Designing a minibinder against a HupH hydrogenase expression protein

The target is a HupH hydrogenase expression protein C-terminal domain-containing protein from Gammaproteobacteria.

Target sequence: MSALDQTDSSSVSASGNAELTHNTLPLLNEVRHALKRLVRTGESTIIDLRAIPFGPGDEERLLDLLGQGEVQATLDSLGRTSIKESRFSGVWIVDHYNSEDERIAFQIEVIDIPDLLRAQADDMSQSLDKLATLLEDELQGTE

Starting binder sequence: DEEIIEELKKRAEEYANSEEGREYALEFSLSGKMRLDEIIVEKDDDGYYYVFIEFKDPEKGRWISIYYNAEVKNR

Computed backbone of the complex, before any changes:
């Protein structure tokens, strides 16, 4: 009776270790719904994950199923924001921690490119001025 | 099943219309407005119910989907 045949009849309750746990499949269905919306209408969706009571290993399993795409970014401002493309184009994983290392946002963003990655017009105008100043300073230093 | 689904939608709608729920959704808003649009309830093969509350920014092309955890309220 060794290992109860590992997958046998009565003790297969241990097979729960192979089951998807809380919210993985419903979350993937919600992502598909949001991605269909993006493709058909261009409208974006934020799926908030903070309220989800992930069990042990659930978050890791979800992230593994979403996989890792080609684009990753980190924004360092009032804390750290990580933006990682999944293997599904248009589906992004966004993590934000405050300066005390507390996770204050955990989201799946369904969008062509997250707005946080887009340079803003005012910032670009200020960068033009900063670059002009740099160039002026370098010219002065050569004299 | 239908009675349970109706009760879950009612609880989710009450949360969505509460001050807490609206303030939470507004943090994702680009316009400063969010409108409750739909509550999705699904039952998986194990009999657990999953509830998503969907809000729409009425002036921008953005949606927010919030998971409503009814299990936490039973504890």

All structures and binding effects described here come from computer modelling, and none has been measured.

1. What does Glu71Lys do at a binder loop position that has no lasting contact with the target? The substitution is predicted to boost binding, and it becomes part of the baseline, the best design so far. Lys71 only grazes target Ser2 and Leu4, which hardly explains the gain. The target is acidic overall, so reversing a negative charge may ease repulsion.

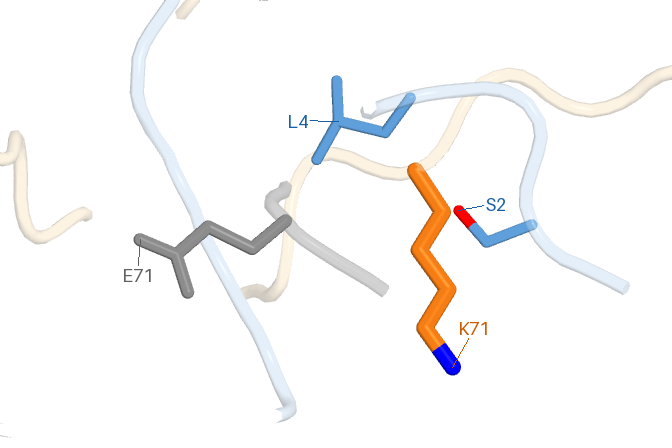
Glu71Lys near target Ser2 and Leu4, with the old side chain in gray, the new one in orange and target residues in blue. These views use one predicted model apiece and draw its polar contacts as dashes; only those that persist from model to model count as bonds in the text.

2. Binder Phe52, in the second strand, rests against target Pro26, Leu27 and Glu30, so how does Phe52Tyr fare? It brings a large predicted loss, and the baseline stands. Tyr52 touches the same helix residues, and binder Asp46 gains contact with target His22. The added hydroxyl probably sits in a snug, largely nonpolar spot without a partner to repay its burial.

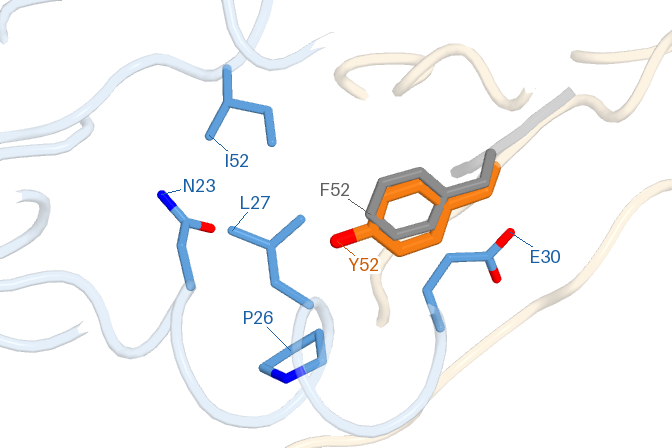
Phe52Tyr with target Asn23, Pro26, Leu27, Glu30 and Ile52.

3. What happens when Ile40Asp, Ser65Ala and Ile66Gly come together? Binder Ile40 touches target His33, and Ile66 brushes target Asp48. Binder Ser65 hydrogen-bonds to target Glu30 and pairs its backbone with target Ile46 and Asp48. Predicted binding falls sharply, and the set is dropped. The binder moves, Ala65 keeps none of those bonds, and Asp40 lands near the like charge of target Glu30. Glycine may also loosen the strand, but the round cannot apportion blame.

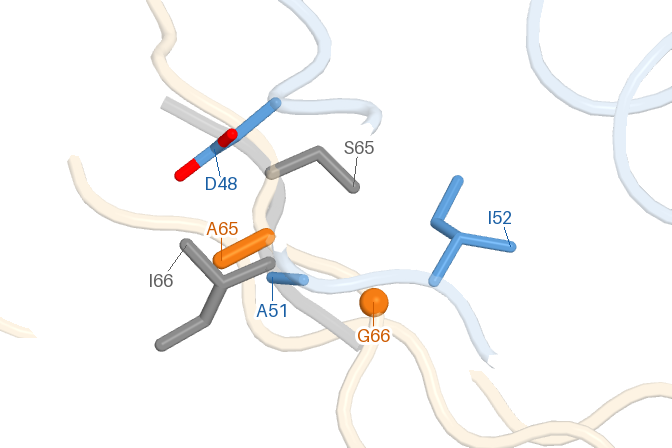
Ser65Ala and Ile66Gly beside target Asp48, Ala51 and Ile52.

4. How does Glu27Val affect the binder's second helix, where Glu27 forms a salt bridge with target Arg50? It is predicted to diminish binding and is not kept. Val27 finds no regular partner on the target. A short, uncharged side chain cannot pair with arginine, so the missing salt bridge is the likely cause.

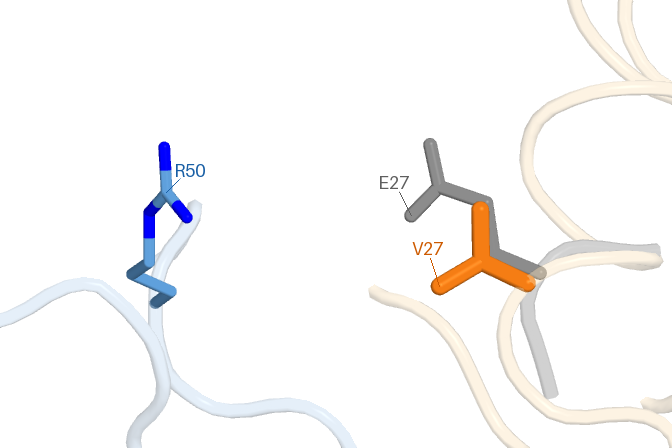
Glu27Val and target Arg50.

5. What comes of Tyr50Gln, Trp63Tyr and Ala70Trp? Binder Tyr50 touches target Leu20, Asn23 and Pro26, hydrogen-bonding to Asn23, while Ala70 grazes target Leu4. Binder Trp63 lies against target Arg37, Glu43 and Thr45 and hydrogen-bonds to Glu43. Predicted binding is essentially unchanged, so the baseline stays. In a somewhat altered pose, Gln50 keeps the Asn23 bond, Tyr63 covers the same residues without the Glu43 bond, and Trp70 makes no lasting contact. A smaller ring seems tolerable at 63, though opposing effects could be cancelling.

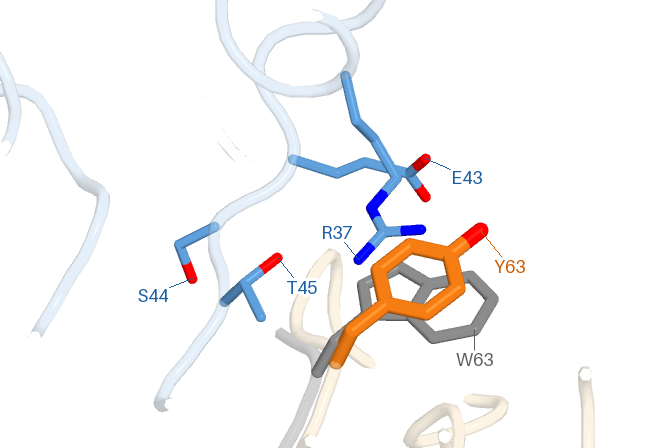
Trp63Tyr with target Arg37, Glu43, Ser44 and Thr45.

6. Where do Asp44Gln, Arg62Tyr and Trp63Gln lead? Binder Asp44 touches target Pro26, and Arg62 forms salt bridges with target Glu109 and Asp115. Binder Trp63 covers target Arg37, Glu43 and Thr45. The result is a large predicted loss, and all are discarded. The variant cannot be placed reliably on the target, so its contacts are unknown. Removing a positive charge and the neighboring ring together plausibly undermines the binder's third strand.

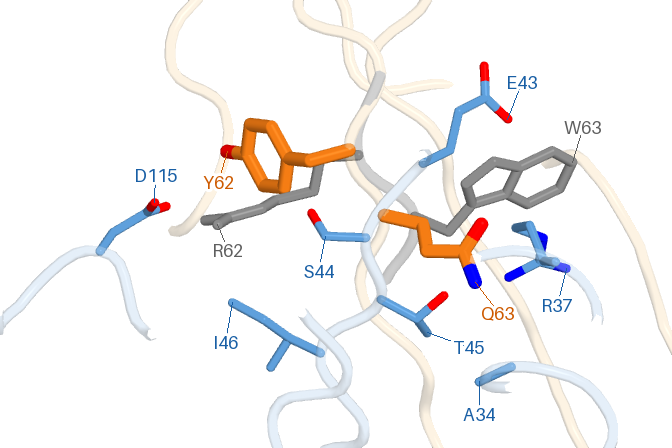
Trp63Gln and Arg62Tyr with target Arg37, Glu43, Thr45, Ile46 and Asp115.

7. What is the effect of Ile40Val, given that binder Ile40 leans on target His33 from the first strand? The substitution is predicted to diminish binding, so isoleucine stays. Val40 only skims target Glu30 and His33, the binder settles differently, and its Phe28 loses touch with target Ile46. Isoleucine's extra carbon appears to provide useful reach toward the target helix.

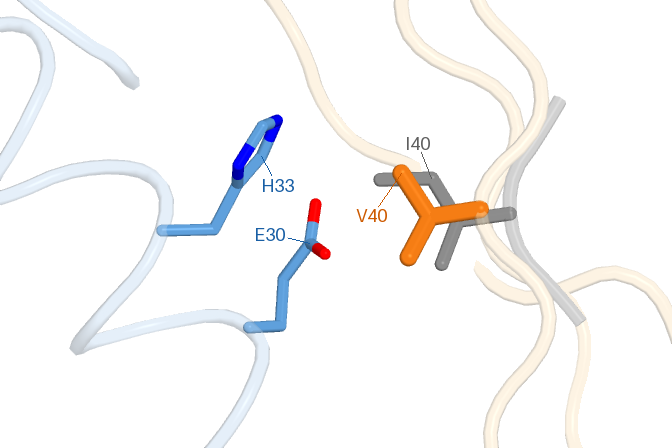
Ile40Val beside target Glu30 and His33.

8. How does the binder respond to Glu42Arg, Phe52Leu and Arg62Leu? Its Glu42 touches target Pro26 and Asn29, its Phe52 meets target Pro26, Leu27 and Glu30, and its Arg62 pairs with target Glu109 and Asp115. Binding is predicted to diminish greatly, and the baseline holds. No trustworthy arrangement of the complex emerges. Leucine offers neither the flat ring at 52 nor the charge at 62, though any of the substitutions could be responsible.

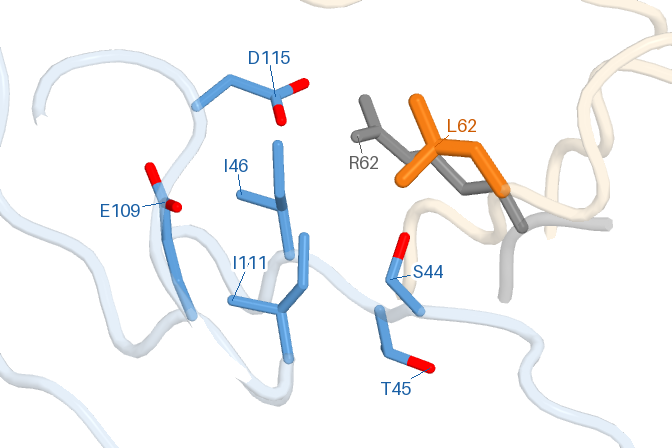
Arg62Leu with target Ser44, Ile46, Glu109 and Asp115.

9. What follows from Glu7Asn, Asp44Gly and Asp46Lys? Binder Glu7 has no regular target partner, Asp44 touches target Pro26, and Asp46 brushes target Thr21 and His22. This is a predicted loss, and none is carried forward. Asn7 stays out of contact, Gly44 gives up Pro26, and Lys46 only grazes target Ala18 and His22. As the binder repositions, its Tyr67 trades target Pro53 for Leu27. Lost packing or a floppier strand may contribute.

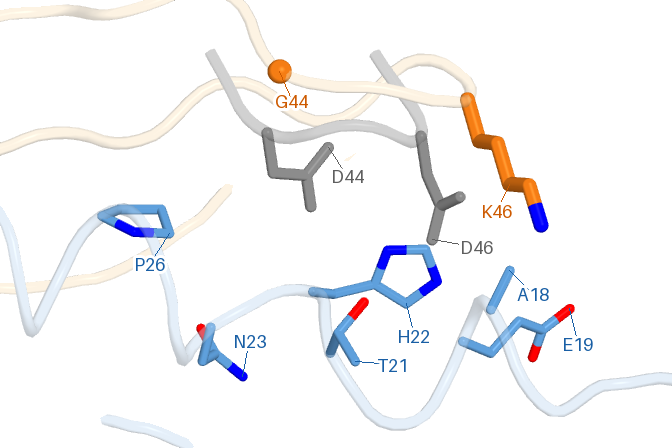
Asp46Lys and Asp44Gly near target Ala18, Thr21, His22 and Pro26.

10. Binder Tyr67 lies against the target loop of Ala51, Ile52 and Pro53, so what does Tyr67Arg change? It is predicted to diminish binding and is set aside. In an adjusted pose, Arg67 hydrogen-bonds to target Asn23 but keeps only Ile52 from that loop. A broad ring probably suits this nonpolar patch better than a flexible, charged chain.

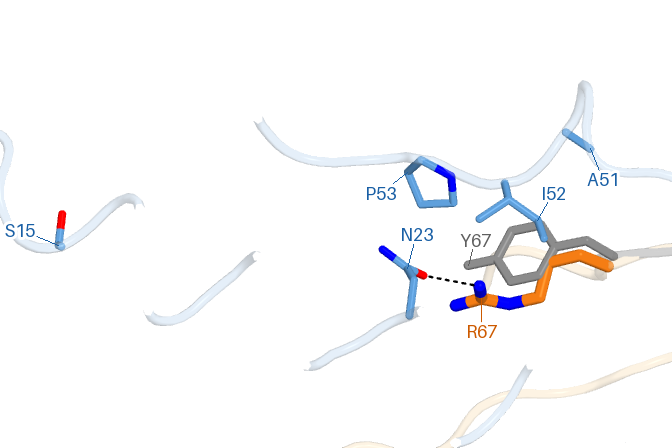
Tyr67Arg with target Asn23, Ala51, Ile52 and Pro53.

11. How does Val72Lys play out in the binder's tail, where Val72 lightly touches target Leu4? The outcome is a predicted loss, and valine remains. Lys72 has no persistent target contact, and so small a change in contacts explains little. Set beside round 1, it suggests that added positive charge is not helpful everywhere.

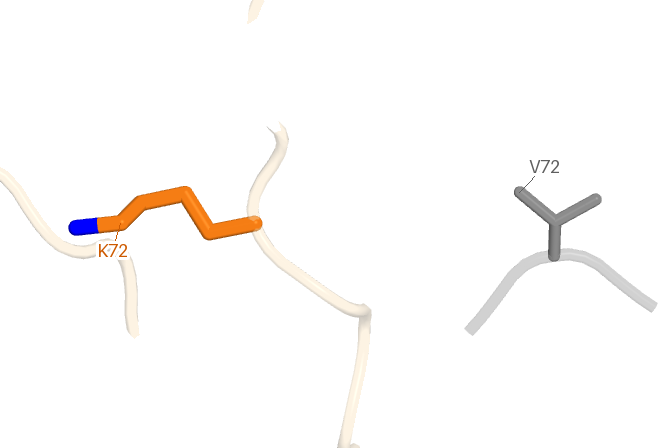
Val72Lys, with no target residue near enough to be drawn.

12. What about Asn74Glu, at a binder tail position with no regular target partner? Predicted binding stays about level, and the substitution is not adopted. The binder sits a little differently, but Glu74 also fails to engage the target, which probably explains why its charge matters so little.

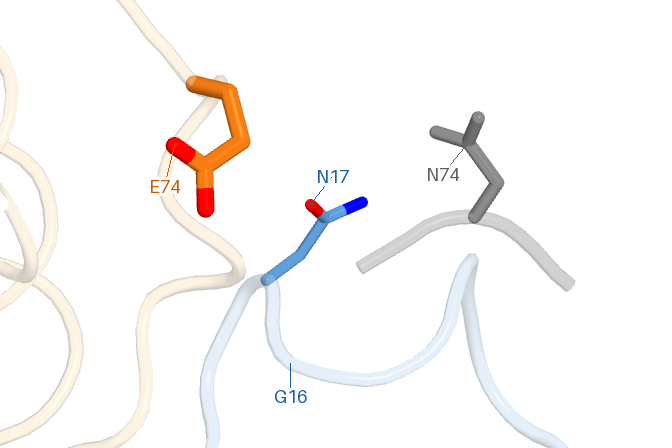
Asn74Glu near target Gly16 and Asn17.

13. What does Trp63Phe do? Binder Trp63 covers target Arg37, Glu43 and Thr45, hydrogen-bonds to Glu43, and pairs its backbone with target Ser44 and Ile46. The substitution yields a predicted gain and joins the baseline. Phe63 preserves the packing and backbone pairing, although the Glu43 bond disappears, as does one from binder Arg62 to target Ser44. Those bonds seem dispensable, and the compact ring may simply fit better.

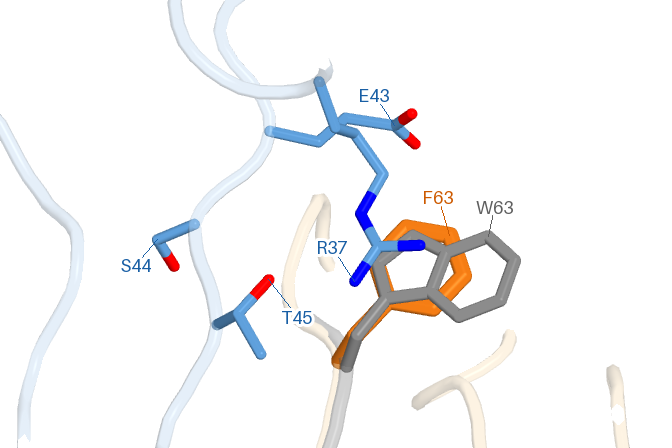
Trp63Phe with target Arg37, Glu43, Ser44 and Thr45.

14. What results from Tyr24Ile, Ile64Glu and Ser65Gly? Binder Tyr24 hydrogen-bonds to target Asp48, Ile64 rests on target Ile46, and Ser65 bonds to target Glu30 while pairing with the target strand. The predicted loss is large, and the baseline is retained. The modelling gives no dependable placement for this variant. Removing both hydroxyls, setting a charge beside nonpolar Ile46 and putting glycine in the pairing strand could each do harm.

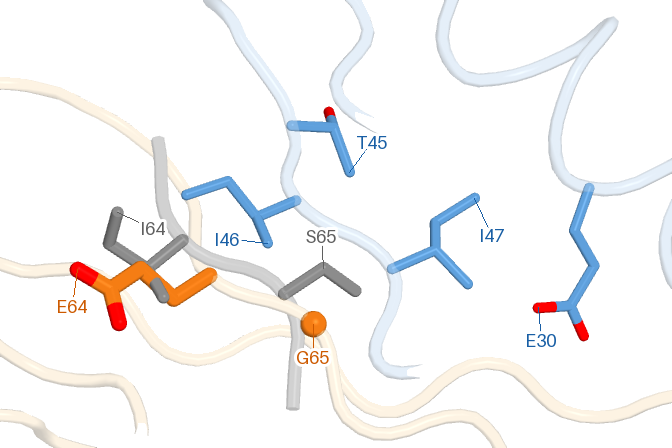
Ser65Gly and Ile64Glu with target Glu30, Thr45, Ile46 and Ile47.

15. How do Asp45Leu, Tyr48Ile and Ala70Pro fare? Binder Asp45 brushes target Leu25, Tyr48 has no lasting target contact, and Ala70 grazes target Leu4. Together they are predicted to boost binding, and all enter the baseline. Leu45 now nestles against Leu25, while Ile48 and Pro70 stay clear of the target. Binder Tyr67 picks up target Ala51, and binder Tyr50 loses its bond to target Asn23. The leucine pairing is an appealing explanation, but no variant isolates it.

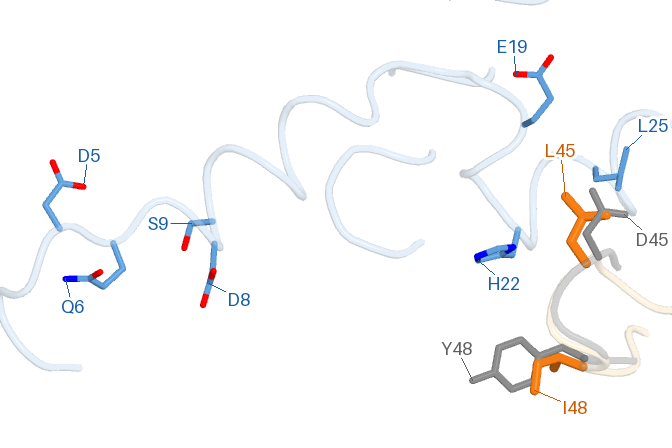
Tyr48Ile and Asp45Leu near target Glu19, His22 and Leu25.

16. What happens with Phe63Pro, where binder Phe63 covers target Arg37, Glu43 and Thr45 and pairs with target Ser44 and Ile46? Predicted binding drops steeply, so phenylalanine stays. Pro63 touches the same side chains, but both it and binder Gly61 lose their backbone bonds to Ser44. Proline has no backbone NH to donate, which likely frays the pairing between the strands.

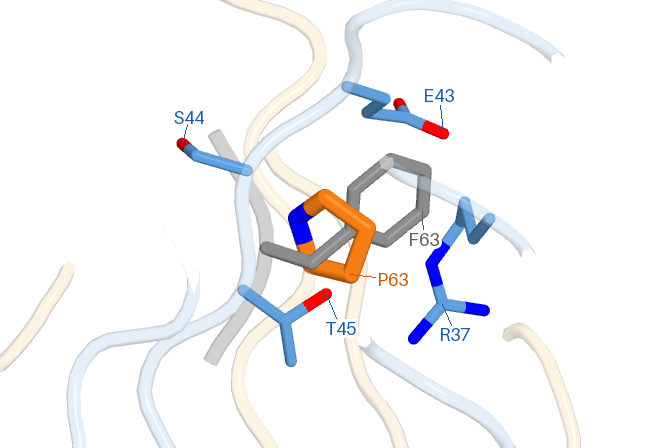
Phe63Pro with target Arg37, Glu43, Ser44 and Thr45.

17. What do Lys56Tyr, Phe63His and Ile64Trp bring? Binder Lys56 forms a salt bridge with target Glu43, Phe63 covers target Arg37, Glu43 and Thr45, and Ile64 touches target Ile46. They bring a large predicted loss and are left behind. Tyr56 hydrogen-bonds to Glu43, His63 bonds to Arg37 and Glu43, and Trp64 still meets Ile46. However, the binder is displaced, and its Phe28 loses Ile46. The new bonds apparently cannot offset some mix of lost charge, added polarity and extra bulk.

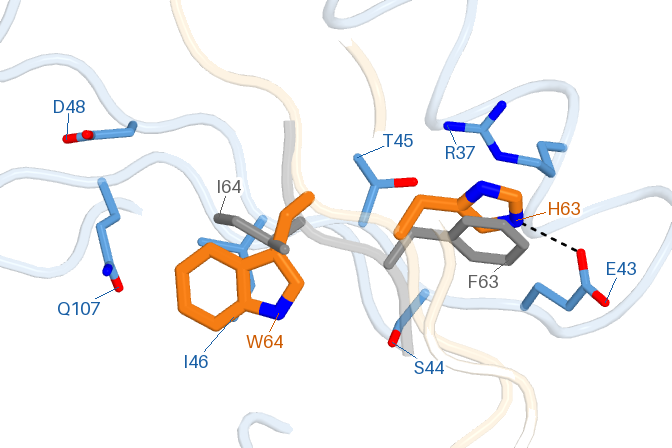
Phe63His and Ile64Trp with target Arg37, Glu43, Thr45, Ile46 and Asp48.

18. How does Phe63Gln alone affect the binder site that faces target Arg37, Glu43 and Thr45? It is predicted to diminish binding severely, and the baseline is unchanged. Gln63 keeps the backbone pairing with target Ser44 and Ile46, but its side chain holds only Arg37. Pairing alone therefore seems insufficient without a ring to cover the patch. This substitution may also account for part of round 6.

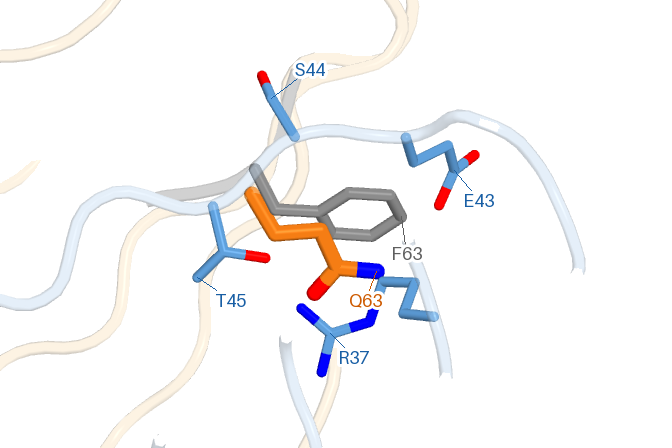
Phe63Gln with target Arg37, Glu43, Ser44 and Thr45.

19. Binder Glu42 touches target Pro26 and Asn29, so what does Glu42Asp do? There is no appreciable predicted change, and glutamate is kept. Asp42 still meets Pro26 and now hydrogen-bonds to Asn29. The shorter acid appears to trade a little packing for a bond of similar worth.

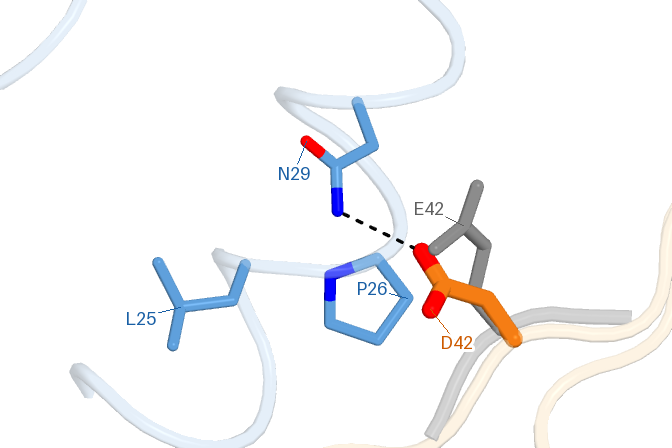
Glu42Asp with target Leu25, Pro26 and Asn29.

The best design overall is the baseline from round 15, carrying Asp45Leu, Tyr48Ile, Trp63Phe, Ala70Pro and Glu71Lys. It shows a large predicted gain over the start, and its interface is modelled with confidence.

Final binder sequence: DEEIIEELKKRAEEYANSEEGREYALEFSLSGKMRLDEIIVEKDLDGIYYVFIEFKDPEKGRFISIYYNPKVKNR

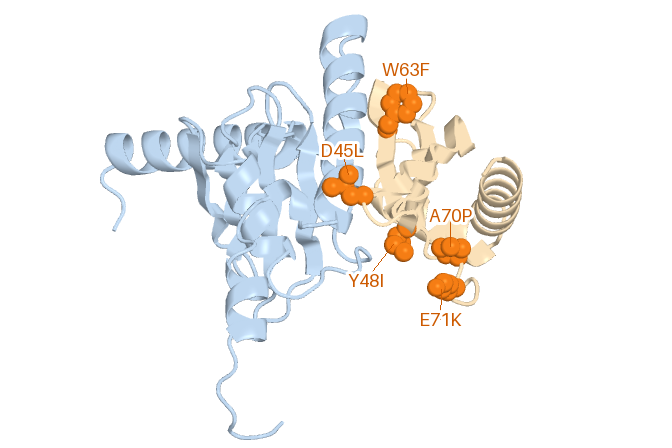
The whole final complex, with the target in pale blue, the binder in pale orange and side chains that differ from the start as orange spheres.

What does this target want from a binder? The predictions favor a strand that pairs with the backbone of target Ser44, Ile46 and Asp48 through binder positions 61, 63 and 65. Position 63 does best with phenylalanine over target Arg37, Glu43 and Thr45. Tryptophan, and probably tyrosine, can serve there, while proline and glutamine are strongly disfavored.

The predictions also favor close, largely nonpolar packing: binder Phe52, without an added hydroxyl, against target Pro26, Leu27 and Glu30, binder Ile40 reaching target His33, and binder Tyr67 on the target's Ala51 to Pro53 loop. Among charged positions, they support binder Glu27 opposite target Arg50 and lysine over glutamate at 71, while either acid works at 42.

Evidence from grouped substitutions is less certain. It leans toward binder Leu45 against target Leu25, Ile64 on target Ile46, Tyr24 and Ser65 bonding to target Asp48 and Glu30, and Lys56 and Arg62 facing target Glu43 and Asp115. The predictions argue against glycine substitutions in the strands, an acid at binder position 40 near target Glu30, and giving up well-fitted packing for an extra hydrogen bond.